# Nanobody substitutions at the surface of a thioesterase domain

Target, a thioesterase domain-containing protein from Betaproteobacteria: MSGKPSKRALAQLLGRSRFMRAYGFQLVSADDDSCTISMPFRRALERPGGTVNGPALMAAADCAMWMAIKRHIGIEHDAVTAELNTAFLNAARRETVYCTARILKLGKRMIYGTAECHDRRGKLFTHHSVTYARI

Starting nanobody: QVQLVESGGGLVQAGGSLRLSCAASGFTSSITAMRWYRQAPGKEREWVAAIIVSSGLTYYADSVKGRFTISRDNAKNTVYLQMNSLKPEDTAVYYCNVDSRRGGEPTEDYWGQGTQVTVSA

The predicted pose of the binder on its target:
């Protein structure tokens, strides 16, 4: 693999993923330091009480980390989630959620990083530690 | 003790510029977001701009897009608001607002005392 995938290439990969379509994820930024996706508010993602459900926030974190990994190892190489740990810190209201992922260790077999869901004003909804296994 | 100190406010004519600063001190936890809000007389406080520490991404209220720029100095825990093409409608007390947290604990937010910006016609 020569060179890291472009933002456009990563966005195309994200767009063709059936698993992610229900959430409406869009790639906001992708660089060497971090990768950010957005998840628009949709009624299907709402829990009783008018907030974004926890599993949707976890899906955003997993997706952001997946994009960050693809940015670093290339689209043609694969890795799967081995562990995702979530701290639910503040409720996400009926608004677009942004999730920023950073890789902290890029190992031969295991990849470790963090992800944070927040609004556009920087209110932190969740913090995640995420481990992927290269396959 | 956590403190946020805004500076840089003042009187300026329409079309002019000001640069606000907010120095954050006394934090023992990680700062996660830094923001500017403003409150005009008789109105509710409104969000103006934010910078997300983890990504460096910036966001703006529609009323200030293209005129205001938020930035930070990572080494000094200082956030800035460059305000260009100022209008009388920008007259307000401007407040710095900072999120911080320790590990996996919930965030806590902190507010400064504010700095007055007055834009004359």
């Amino acid at each position: 693999m020569s060179g890291k995938p472009s933002k456009r290439a990563l966005a195309q990969l994200l767009g063709r993923s059936r698993f992610m379509r229900a959430y409406g994820f869009q790639l906001v930024s992708a660089d060497d330091d971090s990768c950010t996706i957005s998840m628009p508010f949709r009624r299907a993602l709402e829990r009783p009480g008018g907030t974004v459900n926890g599993p949707a926030l976890m899906a955003a974190a997993d997706c952001a980390m997946w994009m960050a990994i693809k940015r670093h190892i290339g689209i043609e190489h694969d890795a799967v989630t081995a562990e995702l740990n979530t701290a639910f810190l503040n409720a996400a209201r009926r608004e677009t959620v942004y999730c920023t992922a950073r890789i902290l260790k890029l190992g031969k077999r295991m990849i470790y990083g963090t992800a944070e869901c927040h609004d556009r004003r920087g209110k932190l909804f969740t913090h995640h530690s995420v481990t992927y296994a290269r396959i | 003790q956590v403190q946020l100190v805004e500076s840089g406010g003042g009187l300026v004519q329409a079309g002019g510029s000001l640069r606000l600063s907010c120095a954050a001190s006394g934090f023992t936890s990680s700062i996660t977001a830094m923001r500017w809000y403003r409150q005009a007389p008789g109105k509710e406080r409104e969000w103006v701009a934010a910078i997300i520490v983890s990504s460096g991404l910036t966001y703006y209220a529609d009323s200030v897009k293209g005129r205001f720029t938020i930035s930070r100095d990572n080494a000094k825990n200082t956030v800035y608001l460059q305000m260009n093409s100022l209008k009388p409608e920008d007259t307000a007390v401007y407040y710095c607002n900072v999120d911080s947290r320790r590990g996996g604990e919930p965030t806590e937010d902190y507010w400064g005392q504010g700095t007055q910006v007055t834009v004359s016609a």

The site spans several target strands and the loops at Leu89–Asn90 and Asp119–Leu124. The nanobody's CDR2 lies on the strands, its CDR1 and framework meet the longer loop, and CDR3 reaches target Asn90, Leu124 and His127. Numbering is sequential along each chain, not by an antibody scheme.

All structures and binding changes are computed predictions, with none measured experimentally. Each mutant is made from and compared with the template, the best design up to that point.

## S54I + S100A

This pair is predicted to strengthen binding and becomes the template. In CDR2, Ser54 offers only a backbone hydrogen bond to target Arg102, whereas Ile54 packs against target Thr100, Arg102 and Glu116, plausibly using the nonpolar parts of these polar side chains. CDR3 position 100 has no lasting contact as Ser or Ala. This mutant alone cannot apportion the gain.

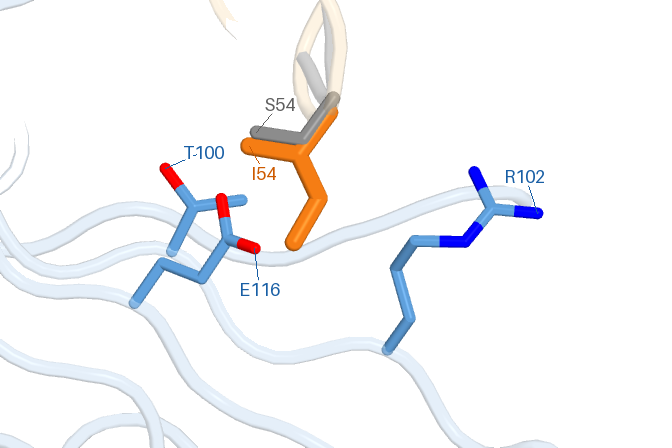
S54I with target Thr100, Arg102 and Glu116, showing the old side chain in gray, the new in orange and target residues in blue. Each close-up shows one of several predicted models, with close polar atoms joined by dashes; only those that persist from model to model count as bonds in the text.

## S55E

The predicted effect of S55E is strongly negative. Ser55 in CDR2 rests against target Thr100, and with Glu the model finds no reliable binding mode. A longer, charged side chain may not fit there.

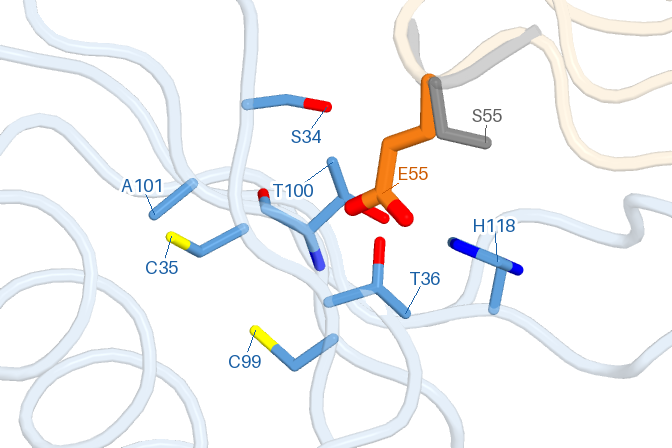
S55E overlaid on the template's pose, near target Ser34, Thr36, Thr100 and His118.

## R35Y

The R35Y mutant is much less likely to bind, by the model. Arg35 in CDR1 lies against target Arg121 and hydrogen-bonds to the backbone of Arg121 and Gly122. The mutant has no dependable placement, probably because a rigid ring with one hydroxyl cannot replace arginine's reach and multiple donors.

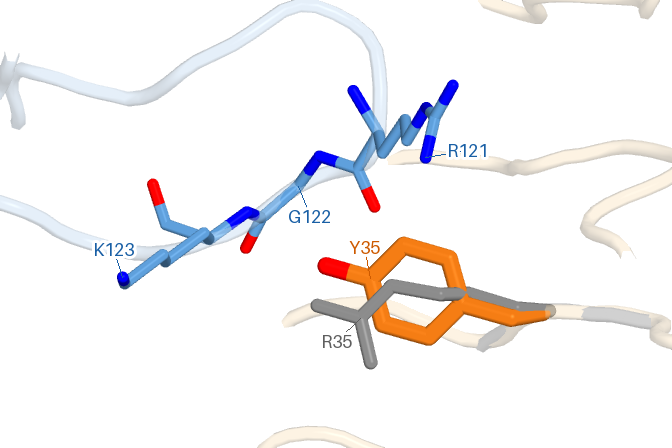
R35Y overlaid on the template's pose, near target Arg121, Gly122 and Lys123.

## L57I

L57I is predicted to weaken binding sharply. Leu57 in CDR2 packs against target Ser29 and Thr36, but its isomer yields no convincing complex. Isoleucine branches closer to the backbone, so shape is a likelier cause than hydrophobicity.

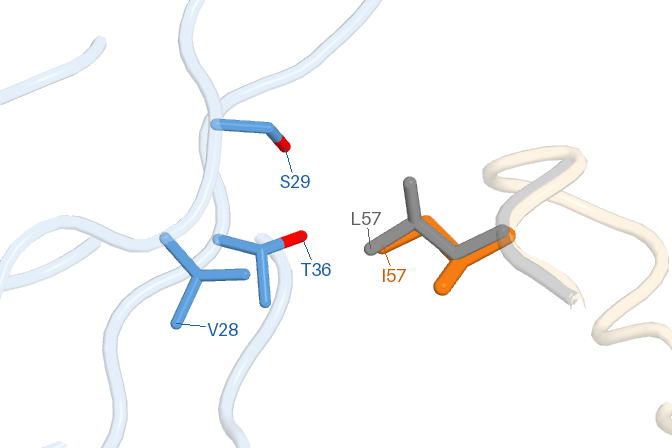
L57I overlaid on the template's pose, near target Val28, Ser29 and Thr36.

## Y59M

For Y59M, the predicted effect is large and negative. Tyr59 in CDR2 lies against target Arg120, and with Met the binding geometry becomes uncertain. A flat aromatic ring may support the arginine in a way that a flexible chain cannot.

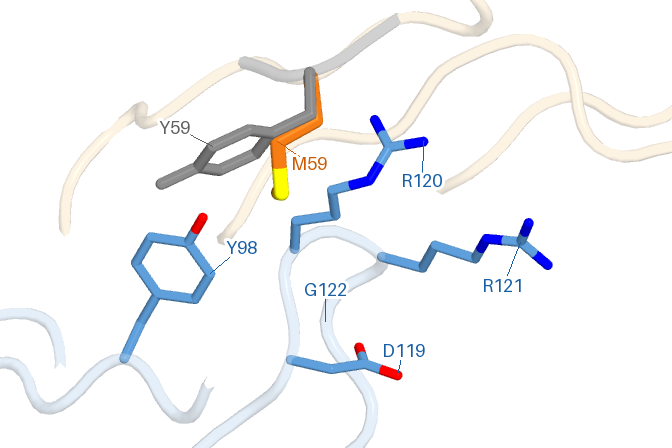
Y59M overlaid on the template's pose, near target Tyr98 and Asp119–Gly122.

## P106G

The P106G mutant is more likely to bind, by the model, and is carried forward. Both Pro and Gly at this CDR3 position only graze target Leu89, so contacts do not explain the gain. Removing the proline ring may let the loop settle more favorably.

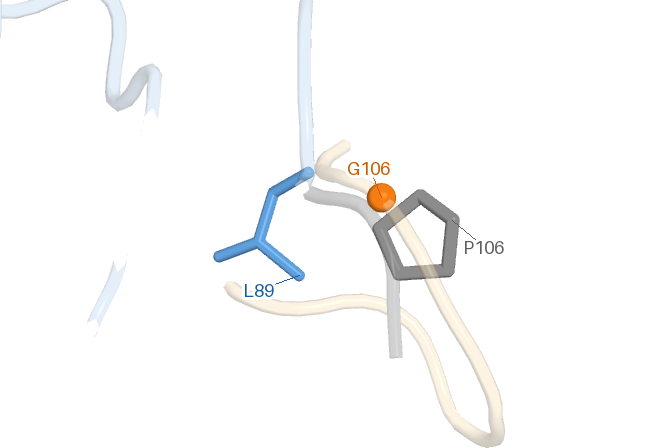
P106G with target Leu89.

## L57R

L57R leaves predicted binding essentially unchanged, and the template keeps Leu. Arg57 makes the same contacts with target Ser29 and Thr36. Like Leu, and unlike Ile, it is unbranched at the beta carbon, which suggests that shape near the backbone matters more than the tip.

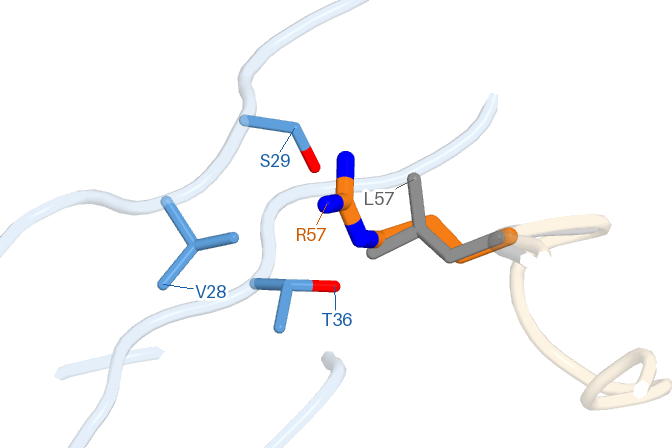
L57R with target Val28, Ser29 and Thr36.

## R101G + G106L

Together these CDR3 substitutions are predicted to weaken binding greatly. In the template, Arg101 packs against target Leu89 and Gly106 brushes it; the mutant cannot be placed reliably. Lost packing at 101, added bulk at 106, or both could be responsible.

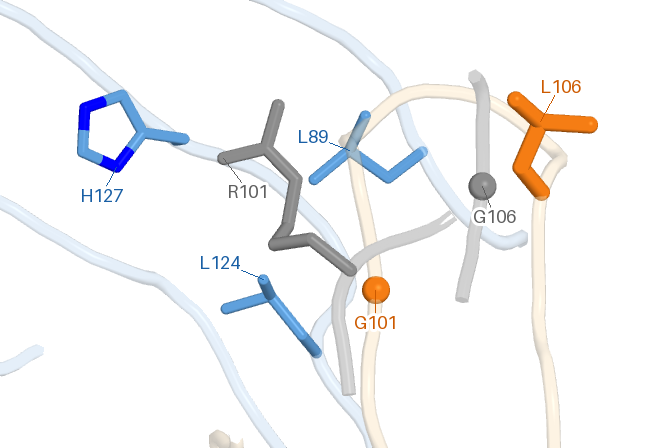
R101G + G106L overlaid on the template's pose, near target Leu89, Leu124 and His127.

## Y59A + R101L

The predicted effect of this pair is negative. Packing fades to marginal contact both between binder position 59 and target Arg120 and between binder position 101 and target Leu89. Binder Ile52 gains a contact with target Gly122, and binder Gly106 a backbone hydrogen bond with target Leu89, but these apparently do not compensate. Both new side chains may be too short, although their effects are not separated.

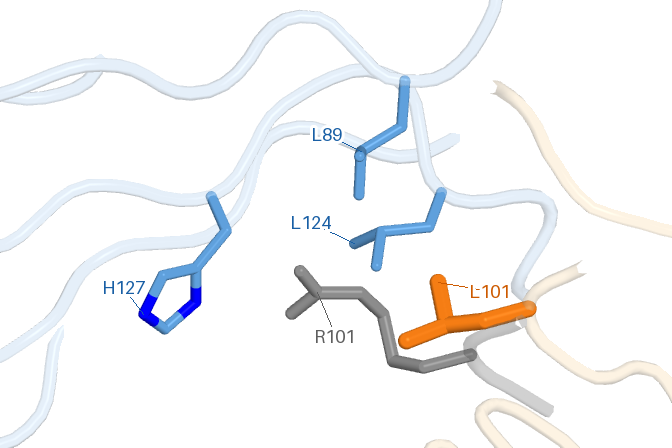
R101L with target Leu89, Leu124 and His127.

## I54S

Restoring Ser54 is predicted to weaken binding. Serine keeps the backbone hydrogen bond to target Arg102 and adds a hydrogen bond to target Glu116, but gives up isoleucine's packing. Binder Arg101 and Thr107 also lose their packing against target Leu89 and Leu124, respectively, and binder Lys65 approaches the like-charged target Arg120. This single substitution isolates a benefit of Ile54 and suggests that covering the patch is worth more than a polar bond to it.

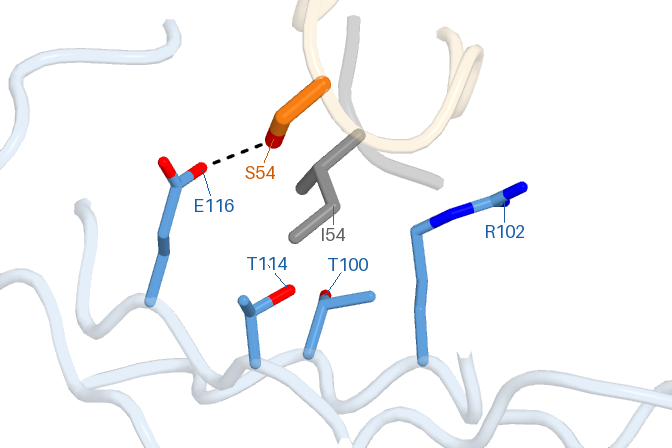
I54S with target Thr100, Arg102, Thr114 and Glu116.

## G106P + T107S

This double mutant is less likely to bind, by the model. In CDR3, Thr107 hydrogen-bonds to target Asn90 and packs against target Leu124, whereas Ser107 only skims both and Pro106 has no persistent contact. Binder Arg101 leaves target Leu89 for a salt bridge with target Glu116, which binder Ile54 no longer packs against. Threonine's methyl group may help seat the loop, but the return of proline could itself explain the decline.

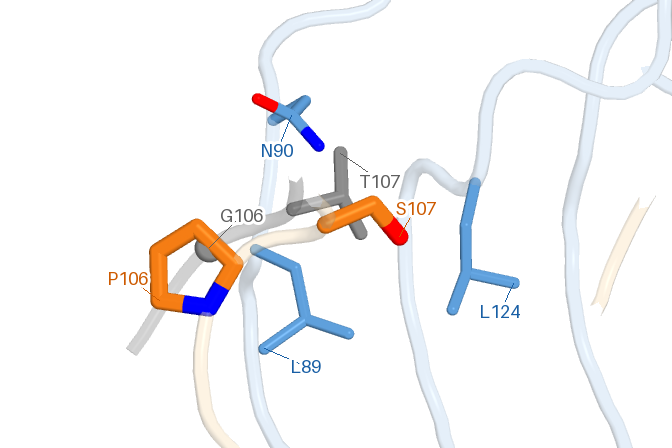
G106P + T107S with target Leu89, Asn90 and Leu124.

## I52W

I52W is predicted to weaken binding severely. Ile52 in CDR2 sits against target His118, and Trp leaves the model without a credible complex. The indole is probably too large for this space.

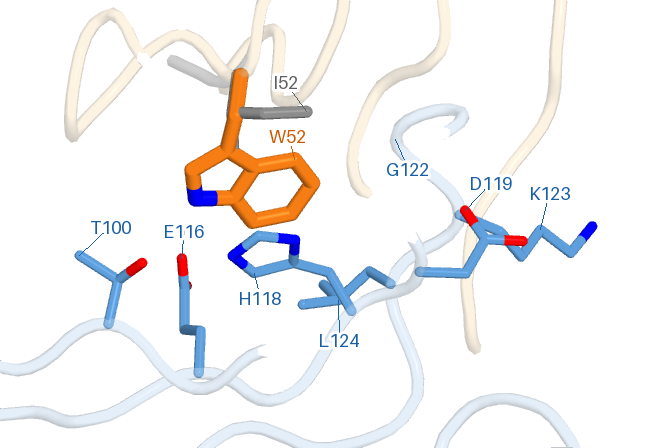
I52W with target Thr100, Glu116, His118, Gly122 and Leu124.

## G104N

For G104N the predicted effect is positive, and the mutant becomes the template. Gly104 in CDR3 has no stable contact, while Asn104 lightly touches target Ala87 and Leu89. Such faint contacts explain little, and an effect on loop conformation is possible.

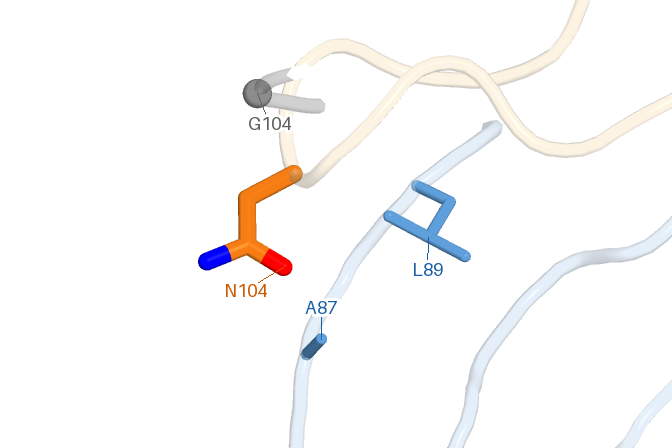
G104N with target Ala87 and Leu89, the previous binder overlaid on the new pose.

## S55K + G103A

With these two substitutions the nanobody is far less likely to bind, by the model. In the template, Ser55 contacts target Thr100 and CDR3 Gly103 grazes target Leu89; the mutant has no well-defined position. Taken with S55E, this suggests that position 55 lacks room for a long side chain of either charge, though Ala103 may contribute.

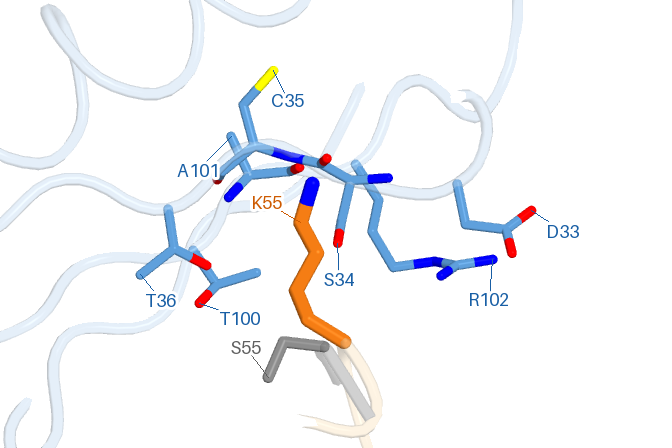
S55K overlaid on the template's pose, near target Asp33, Ser34, Thr100 and Arg102.

## D99L

D99L is predicted to weaken binding. Asp99 in CDR3 makes slight contact with target Gly122 and Lys123, and Leu extends this to target Leu124. Binder Arg101 and Asn104 also gain packing against target Leu124 and Ala87, respectively, so the contacts do not account for the loss. The carboxylate may support the CDR3 conformation or complement the basic target loop.

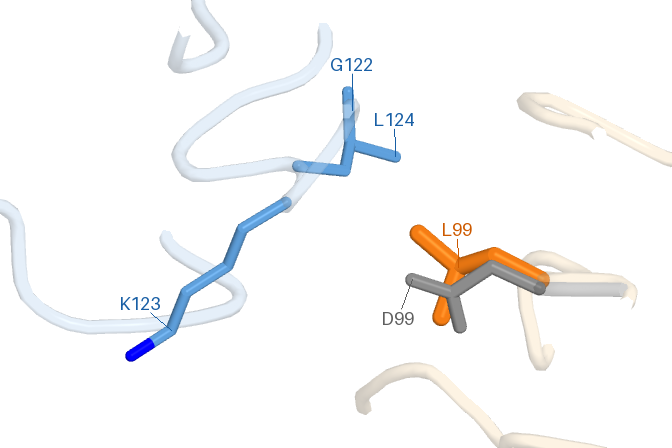
D99L with target Gly122, Lys123 and Leu124.

## L57R

On the template carrying Asn104, L57R again has a neutral predicted effect and is not retained. Arg preserves the packing against target Ser29 and Thr36, with no evident benefit from its charge.

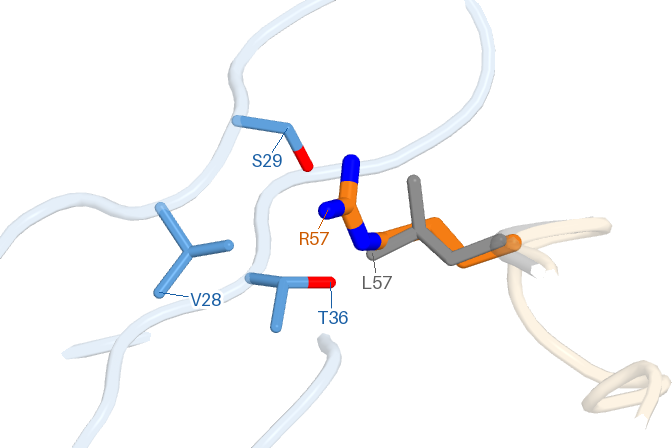
L57R with target Val28, Ser29 and Thr36.

## I54G + T107S

The predicted effect of this combination is strongly negative, and no trustworthy complex emerges. Gly54 removes the side chain that covers target Thr100, Arg102 and Glu116, while Ser107 trims the residue that meets target Asn90 and Leu124. The loss at 54 is consistent with I54S, but the share due to Ser107 is unknown.

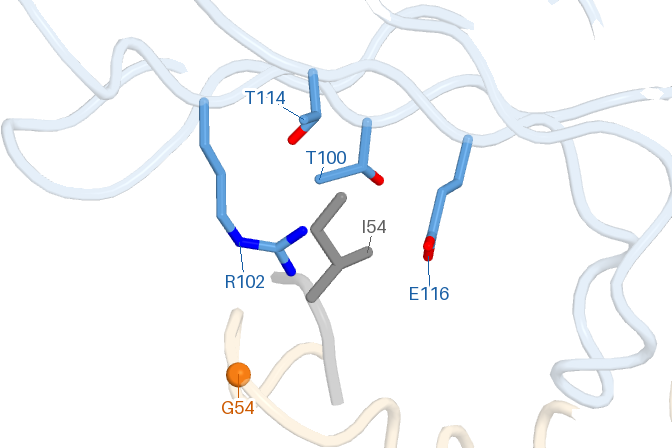
I54G overlaid on the template's pose, near target Thr100, Arg102, Thr114 and Glu116.

## The final design and what the target favors

The best design carries S54I + S100A + G104N + P106G. It has a confidently modelled interface and is predicted to bind much more strongly than the starting nanobody.

Final sequence: QVQLVESGGGLVQAGGSLRLSCAASGFTSSITAMRWYRQAPGKEREWVAAIIVISGLTYYADSVKGRFTISRDNAKNTVYLQMNSLKPEDTAVYYCNVDARRGNEGTEDYWGQGTQVTVSA

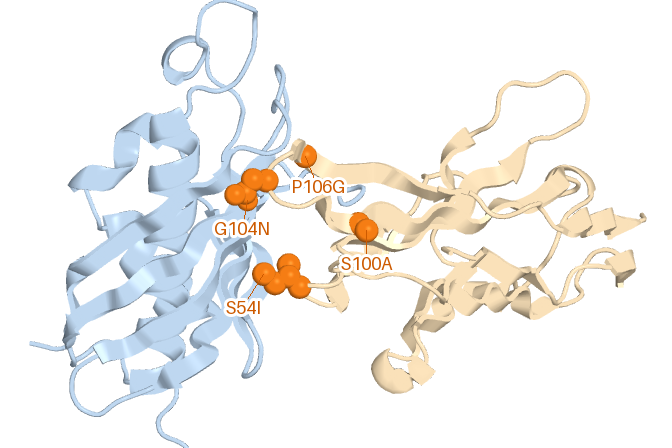
The final complex, with the target in pale blue, the binder in pale orange and side chains that differ from the start as orange spheres.

On the target's strands, the predictions favor closely fitted CDR2 side chains: Ile54 across target Thr100, Arg102 and Glu116, a medium-sized Ile52 against target His118, and a small Ser55 beside target Thr100. Over target Ser29 and Thr36, binder position 57 accepts Leu or Arg.

At the target's Arg120–Gly122 loop, they favor binder Arg35 as a hydrogen-bond donor to the backbone and an aromatic Tyr59 against target Arg120. Binder Ala33, Trp47 and Ala50 also pack here but are untested.

In CDR3, they favor Asp99, Asn104 and Gly106, although none makes substantial contact. The long Arg101 packs against target Leu89 and His127, and Thr107 bridges target Asn90 and Leu124; the case for keeping these two rests on their contacts and on double mutants.

The predictions argue against bulk at binder position 52, small residues at 54, long charged side chains at 55 and beta branching at 57. They also disfavor replacing Arg35, Tyr59 or Asp99, even where, as with Leu99, the replacement adds contacts.